User: Which surface does this minibinder cover on its target, a plasmid maintenance toxin/cell growth inhibitor from Glomeromycetes?

Target: MNKLSSRLKKGSWSLSKAPVLRSSILFPNGFPQKGEIYQINFSPSRGKEIKEIHPGLVVSNNIQNEYGHYVIVAPITSTLKRERLFELIISPSFKNGLEKRSKILLNQIRSIDKRRLAKYLGQVEPEVMFEVRKKIDLVLD

Starting binder: DEELERAMWALARKVRADNQPQLVHMANQVYDAFAAGAPDVDRLLRDLVEYGREVLDDEGMRLLEQVVAALRRAQ

Predicted complex (target, then binder):
């Protein structure tokens, strides 16, 4: 079974006494959720980790996100350029944690180990996720 | 509401700089409940303030109090 379920049943601590969610944990809801934005280490296979740290949007469903070892993410980069067909422009907001006008690169989605999620930034608006889904469908059409 | 949004930005930047992801999440929950006119906005705000008292320094608490005041004036 999954290790989270096993831990919740173990003896010397409980949710009421030492909730994991109160400390500086990476995931505010216990696992990365669809629609959340993280700083992500997109390290290449050849060890250029620092140069590949930038924001990304979790686009995989929450069954995969909770129970899997990896998540599917779309990279986000700041931009002054126009939106291309498989990109989506997103404005900065206090909710999403982006500081600059950015684009979500929906033709560059990729599987990434959860351990590469470095810092929680926030969550996109539901309207943004609706458009993201449409564009992913288009990419895979 | 311009005052509330400025207060939310200031708090959000401070909380992210302090690497407090739960506070980021809770602050967004409060704003979403307020924007939706949800009946639980006062409870969510109390939870945010209670948690903030455990983890924020004096500056963080001042910024949180500005959000509380701006939200009450916008209600």
């Amino acid at each position: 079974m999954n290790k989270l379920s096993s831990r919740l049943k173990k003896g010397s601590w409980s949710l009421s006494k030492a909730p994991v969610l109160r400390s500086s944990i990476l995931f505010p809801n216990g696992f990365p959720q669809k629609g959340e934005i993280y700083q992500i280490n997109f390290s290449p296979s050849r060890g250029k980790e620092i140069k590949e740290i930038h924001p990304g949007l979790v686009v995989s469903n929450n069954i995969q996100n909770e129970y899997g070892h990896y998540v599917i993410v779309a990279p986000i980069t700041s931009t002054l350029k126009r939106e291309r067909l498989f990109e989506l422009i997103i404005s900065p907001s206090f909710k999403n944690g982006l500081e600059k006008r950015s684009k979500i690169l929906l033709n560059q989605i990729r599987s990434i180990d959860k351990r590469r999620l470095a810092k929680y930034l926030g969550q996109v608006e539901p309207e943004v996720m609706f458009e993201v889904r449409k564009k992913i469908d288009l990419v895979l059409d | 509401d311009e005052e509330l949004e400025r207060a939310m930005w200031a708090l959000a930047r401070k909380v992210r700089a302090d690497n407090q992801p739960q506070l980021v999440h809770m602050a967004n929950q409060v704003y979403d409940a307020f924007a939706a006119g949800a009946p639980d906005v006062d409870r969510l705000l109390r939870d945010l303030v209670e948690y903030g008292r455990e983890v924020l320094d004096d500056e963080g608490m001042r910024l949180l109090e500005q959000v509380v005041a701006a939200l009450r004036r916008a209600q």

Advisor: It covers the target's loop from Pro92 to Glu99, the strand from Lys119 to Leu121, and Pro28 and Asn29, using its first two helices. All structures and binding outcomes here are computed, with no experiment behind them.

User: Is the variant with leucine in place of Arg16 and phenylalanine in place of Pro21 a stronger binder than the starting design?

Advisor: No, it is predicted to be far weaker, with no reliable placement on the target. Arg16 hydrogen-bonds to the backbone of the target's Phe94 and Leu121, which leucine's side chain cannot do. Phenylalanine may also crowd the target's Tyr120, where Pro21 rests.

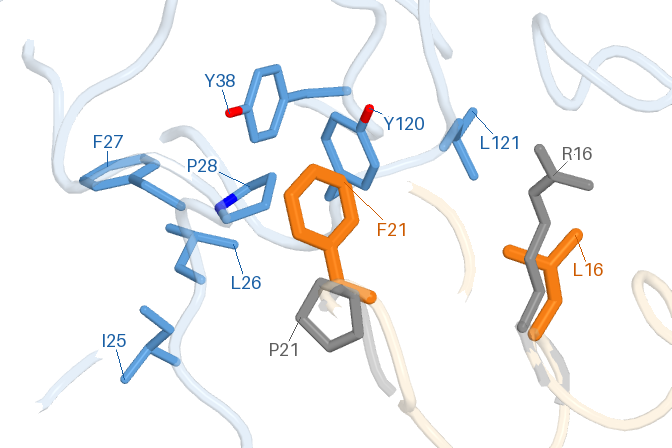
Leucine 16 and phenylalanine 21 overlaid on the starting pose near the target's Pro28, Tyr120 and Leu121, with old side chains gray, new ones orange and target residues blue. Only one of the repeated predictions is pictured each time, with dashes for its possible hydrogen bonds; some don't hold up in repeat predictions, and the text doesn't count them.

User: How do arginine in place of Gln22, threonine in place of Val24 and leucine in place of Glu54 change affinity?

Advisor: They probably lower it. Position 22 still grazes the target's Pro28, position 24 still meets its Tyr120, and position 54 stays clear. Polar threonine may suit that ring less than valine, but the contacts don't settle the cause.

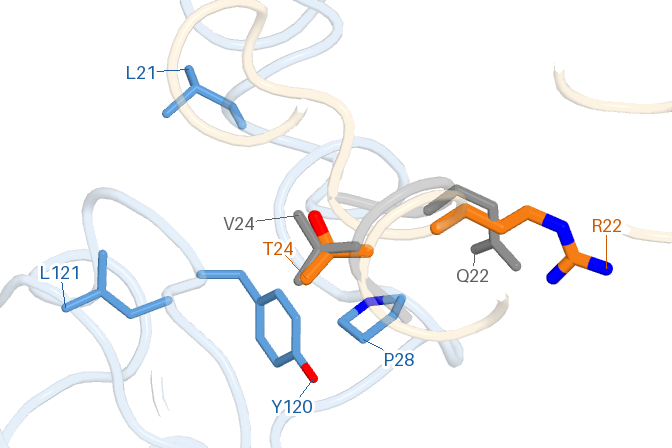
Threonine 24 and arginine 22 near the target's Pro28 and Tyr120.

User: Do alanine in place of Pro39 and arginine in place of Tyr51 make this a better binder?

Advisor: No, it is predicted to be about the same. Neither position holds a lasting target contact, before or after. The binder's His25 loses its hydrogen bond to the target's Asn29, apparently at little cost. The starting design remains the incumbent.

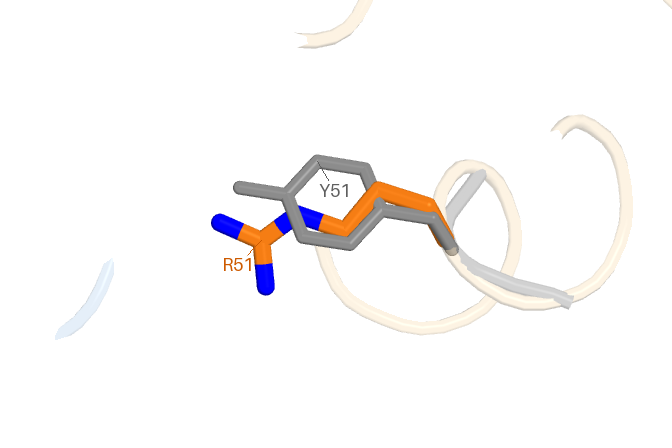
Arginine 51, with the old binder overlaid on the new pose and no target residue close enough to draw.

User: Is the variant with methionine in place of Ala12 and glutamate in place of Pro21 stronger?

Advisor: No, it is modelled as far weaker, with no dependable pose. Ala12 only brushes the target's Phe94, but methionine may be too long for the gap. Glutamate puts a charge where proline makes a nonpolar contact with the target's Tyr120.

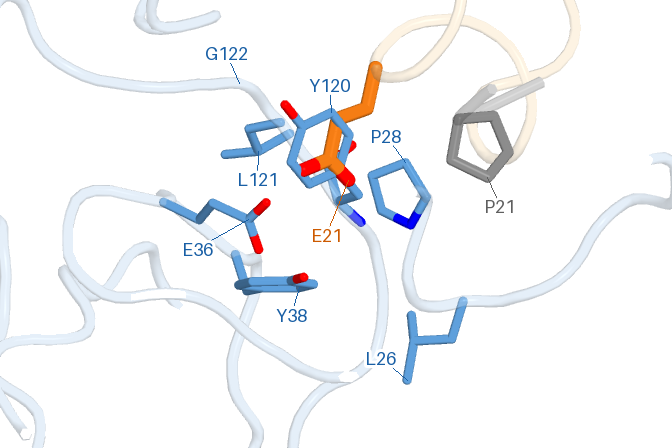
Glutamate 21 overlaid on the incumbent's pose near the target's Pro28, Glu36 and Tyr120.

User: How do asparagine in place of Ala12 and alanine in place of Pro21 change affinity?

Advisor: They probably raise it, and this variant becomes the incumbent. Asn12 turns a glancing contact into a hydrogen bond with the backbone of the target's Phe94. Little Ala21 nestles against the target's Pro28 as well as Tyr120. Either could explain the gain, which comes despite His25 again losing its bond to the target's Asn29.

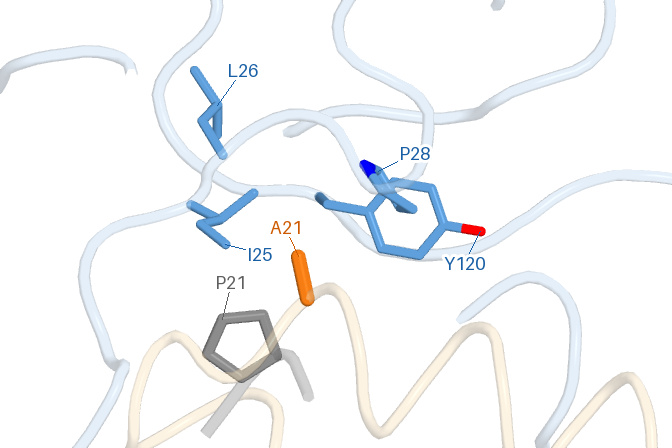
Alanine 21 beside the target's Pro28 and Tyr120.

User: Do methionine in place of His25 and tryptophan in place of Asn28 make it a better binder?

Advisor: No, a far worse one by prediction, with no convincing pose. The binder's Asn28 lies against the target's Lys95 and hydrogen-bonds to its backbone, a fit that bulky tryptophan is unlikely to reproduce. Losing the His25 ring from the target's Pro28 may also matter.

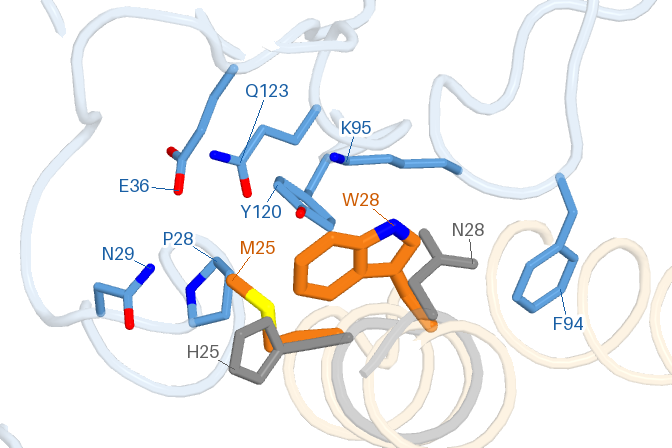
Tryptophan 28 and methionine 25 near the target's Pro28, Phe94 and Lys95.

User: Is the variant with aspartate in place of Asn19 and histidine in place of Asp32 stronger than the incumbent?

Advisor: No, it is computed to be much weaker, and its placement is uncertain. Asn19 only skims the target's Lys119, whereas Asp32 forms a salt bridge with the target's Lys95. Mostly neutral histidine cannot replace that charge, a plausible cause.

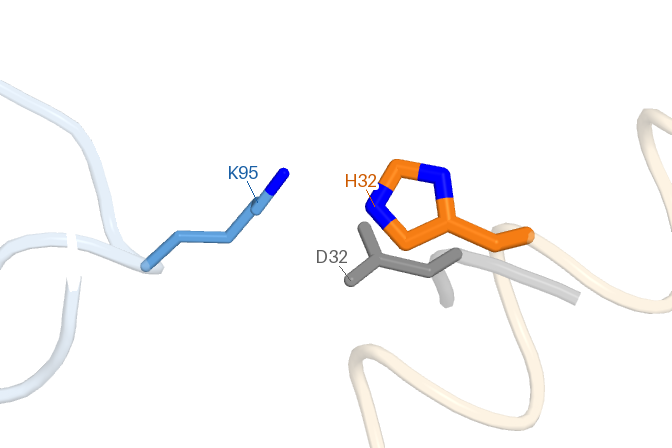
Histidine 32 overlaid on the incumbent's pose beside the target's Lys95.

User: How do glutamine in place of Arg16 and glutamate in place of His25 change affinity?

Advisor: They probably lower it sharply, and no trustworthy pose emerges. Glutamine can donate hydrogen bonds but may be too short to link the backbone of the target's Phe94 and Leu121. Glutamate also offers the target's Pro28 a charge instead of a ring.

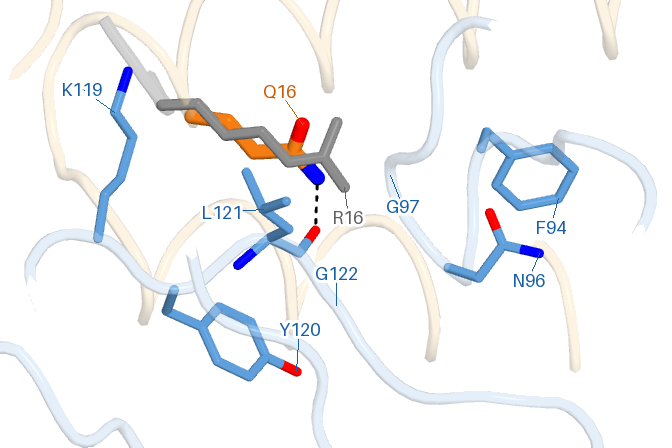
Glutamine 16 near the target's Phe94, Lys119 and Leu121.

User: Do serine in place of Asn19 and tyrosine in place of Asn28 make it a better binder?

Advisor: No, it is expected to be far worse, without a settled pose. Serine replaces only a faint contact with the target's Lys119. Tyrosine, like tryptophan, puts a large ring where a compact amide bonds to the backbone of the target's Lys95, making it the likelier cause.

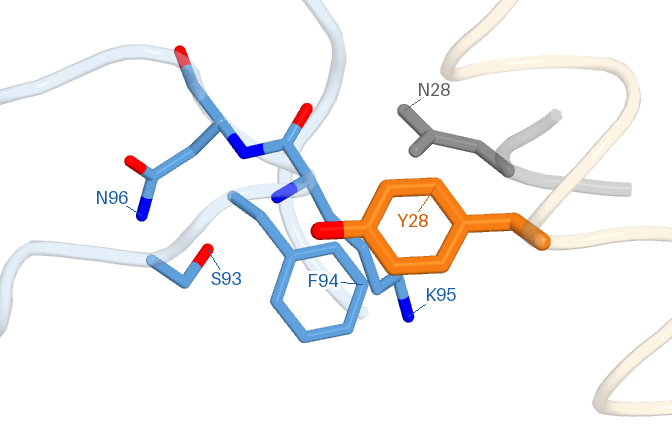
Tyrosine 28 overlaid on the incumbent's pose near the target's Phe94 and Lys95.

User: Is the variant with glutamate in place of Gln20 and phenylalanine in place of Glu54 stronger?

Advisor: No, it is predicted to be far weaker. Position 20 loses light contacts with the target's Leu21 and Ser23, while position 54, previously free, now leans on the target's Ala18. These peripheral shifts don't explain so large a drop.

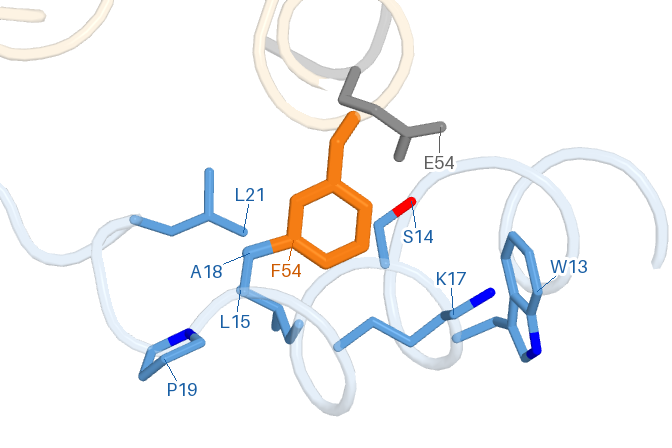
Phenylalanine 54 near the target's Lys17, Ala18 and Pro19.

User: How do phenylalanine in place of Leu11, glutamine in place of Glu65 and arginine in place of Gln66 change affinity?

Advisor: They probably raise it, and all three carry forward in the new incumbent. None of these positions keeps in contact with the target, before or after, so any effect is presumably indirect, perhaps through helix packing or overall charge.

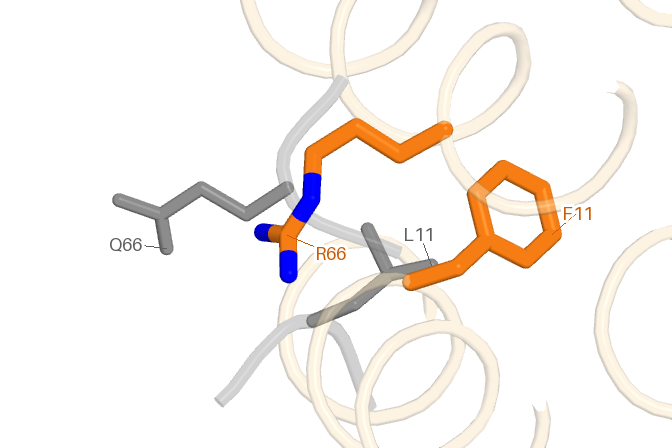
Phenylalanine 11 and arginine 66, with no target residue close enough to draw.

User: Do tyrosine in place of Asn19 and arginine in place of Tyr51 make it a better binder?

Advisor: Yes, they are predicted to, and this becomes the incumbent. Asn19 only grazes the target's Ala118 to Tyr120, whereas Tyr19 sits against Lys119, whose long hydrocarbon stem suits an aromatic ring. Position 51 gives up a faint contact with the target's Ile25. Tyrosine is the likelier contributor, though it is never tried alone.

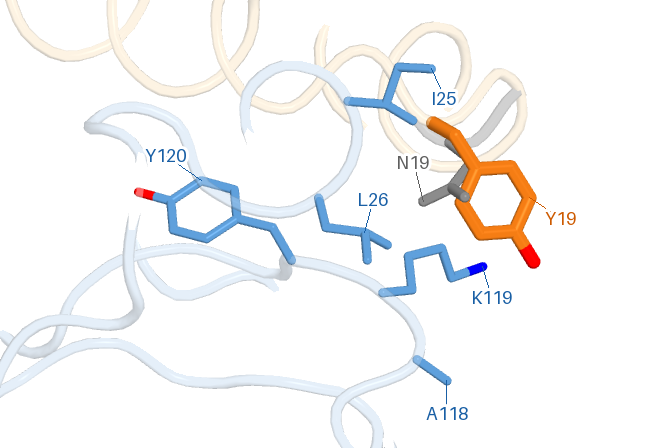
Tyrosine 19 near the target's Ala118, Lys119 and Tyr120.

User: Is the variant with leucine in place of Asn12 and aspartate in place of Asn28 stronger?

Advisor: No, it is modelled as far weaker, with no credible pose. The two asparagines hydrogen-bond to the backbone of the target's Phe94 and Lys95. Neither new side chain can donate such a bond, which may outweigh any attraction between aspartate and that lysine.

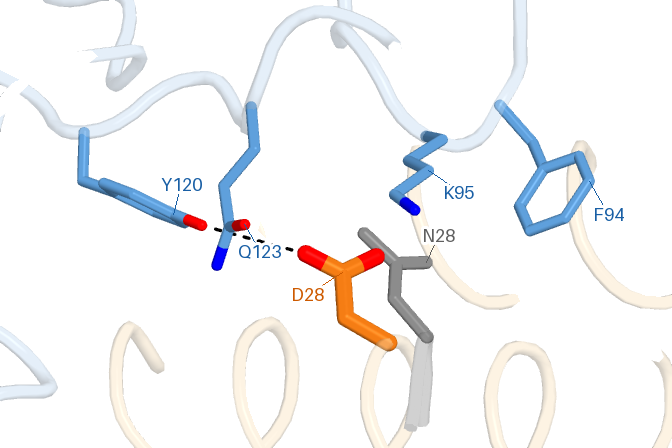
Aspartate 28 near the target's Phe94 and Lys95.

User: How do tyrosine in place of Val24 and phenylalanine in place of His25 change affinity?

Advisor: They probably lower it greatly, leaving the pose unresolved. Val24 and His25 already fit against the target's Tyr120 and Pro28, so larger side chains may push the helix away.

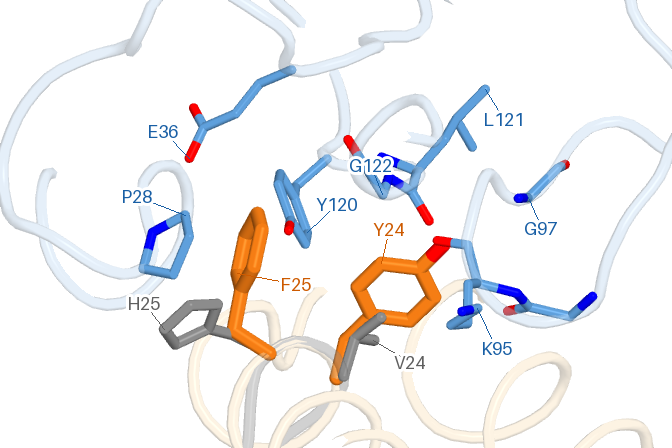
Tyrosine 24 and phenylalanine 25 overlaid on the incumbent's pose near the target's Pro28 and Tyr120.

User: Do leucine in place of Tyr19 and asparagine in place of Asp32 make it a better binder?

Advisor: No, a much worse one by prediction, with no reliable docking. Leucine removes the ring lying on the target's Lys119. Asparagine keeps aspartate's shape but lacks the charge for a salt bridge with the target's Lys95. Either loss could be responsible.

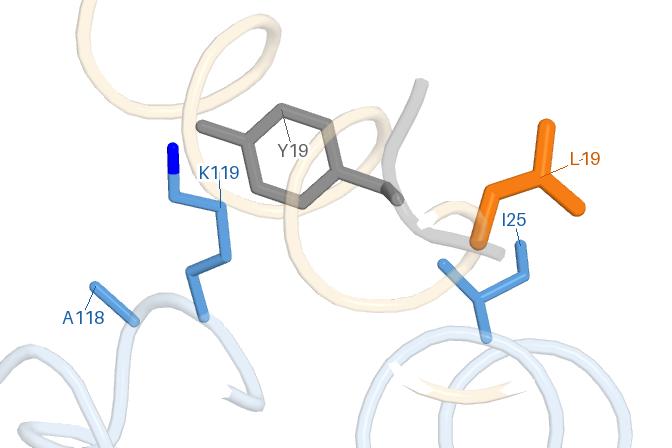
Leucine 19 overlaid on the incumbent's pose near the target's Ala118 and Lys119.

User: Is the variant with serine in place of Arg16 and leucine in place of Gln22 stronger?

Advisor: No, it is predicted to be far weaker. Serine hydrogen-bonds to the backbone of the target's Tyr120, but arginine's bonds to the target's Phe94 and Leu121 are gone, suggesting that reach matters. Position 22 also loosens its contact with the target's Pro28.

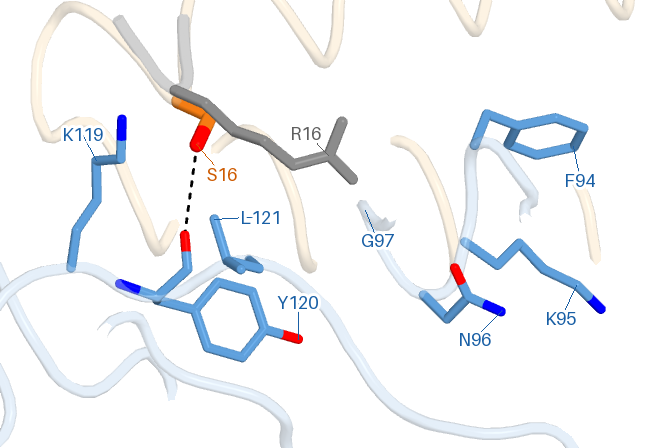
Serine 16 near the target's Phe94, Tyr120 and Leu121.

User: Which design is best overall?

Advisor: It is the incumbent with Phe11, Asn12, Tyr19, Ala21, Arg51, Gln65 and Arg66, predicted to bind far better than the start, with a confidently modelled interface.

Final binder: DEELERAMWAFNRKVRADYQAQLVHMANQVYDAFAAGAPDVDRLLRDLVERGREVLDDEGMRLLQRVVAALRRAQ

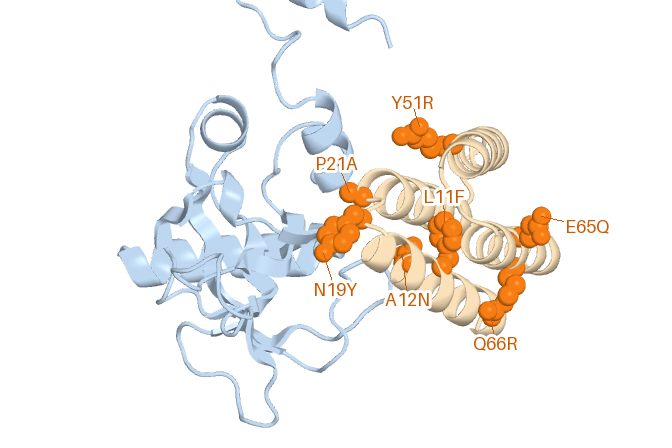
The final complex, with the target pale blue, the binder pale orange and side chains that differ from the start as orange spheres.

User: What does this target want from a binder?

Advisor: The predictions favor hydrogen-bond donors that fit its exposed backbone: long Arg16 linking the target's Phe94 and Leu121, and compact Asn12 and Asn28 meeting its Phe94 and Lys95. They also favor salt bridges from Asp32 to the target's Lys95 and from Arg13 to its Glu99, though Arg13 is never varied.

The binder's Glu5, Met8, Trp9 and Tyr31, also unvaried, surround the target's Phe94. Small, nonpolar Ala21 and Val24 suit the target's Tyr120, His25 and Gln22 cover its Pro28, and a ring at position 19 suits its Lys119.

The predictions argue against shortening Arg16, neutralizing Asp32, putting long hydrophobic side chains at position 12, or placing bulky rings or acids at 21 and 28. Enlarging 24 and 25 together also fares poorly. Since every variant combines changes, each single-position preference remains an inference.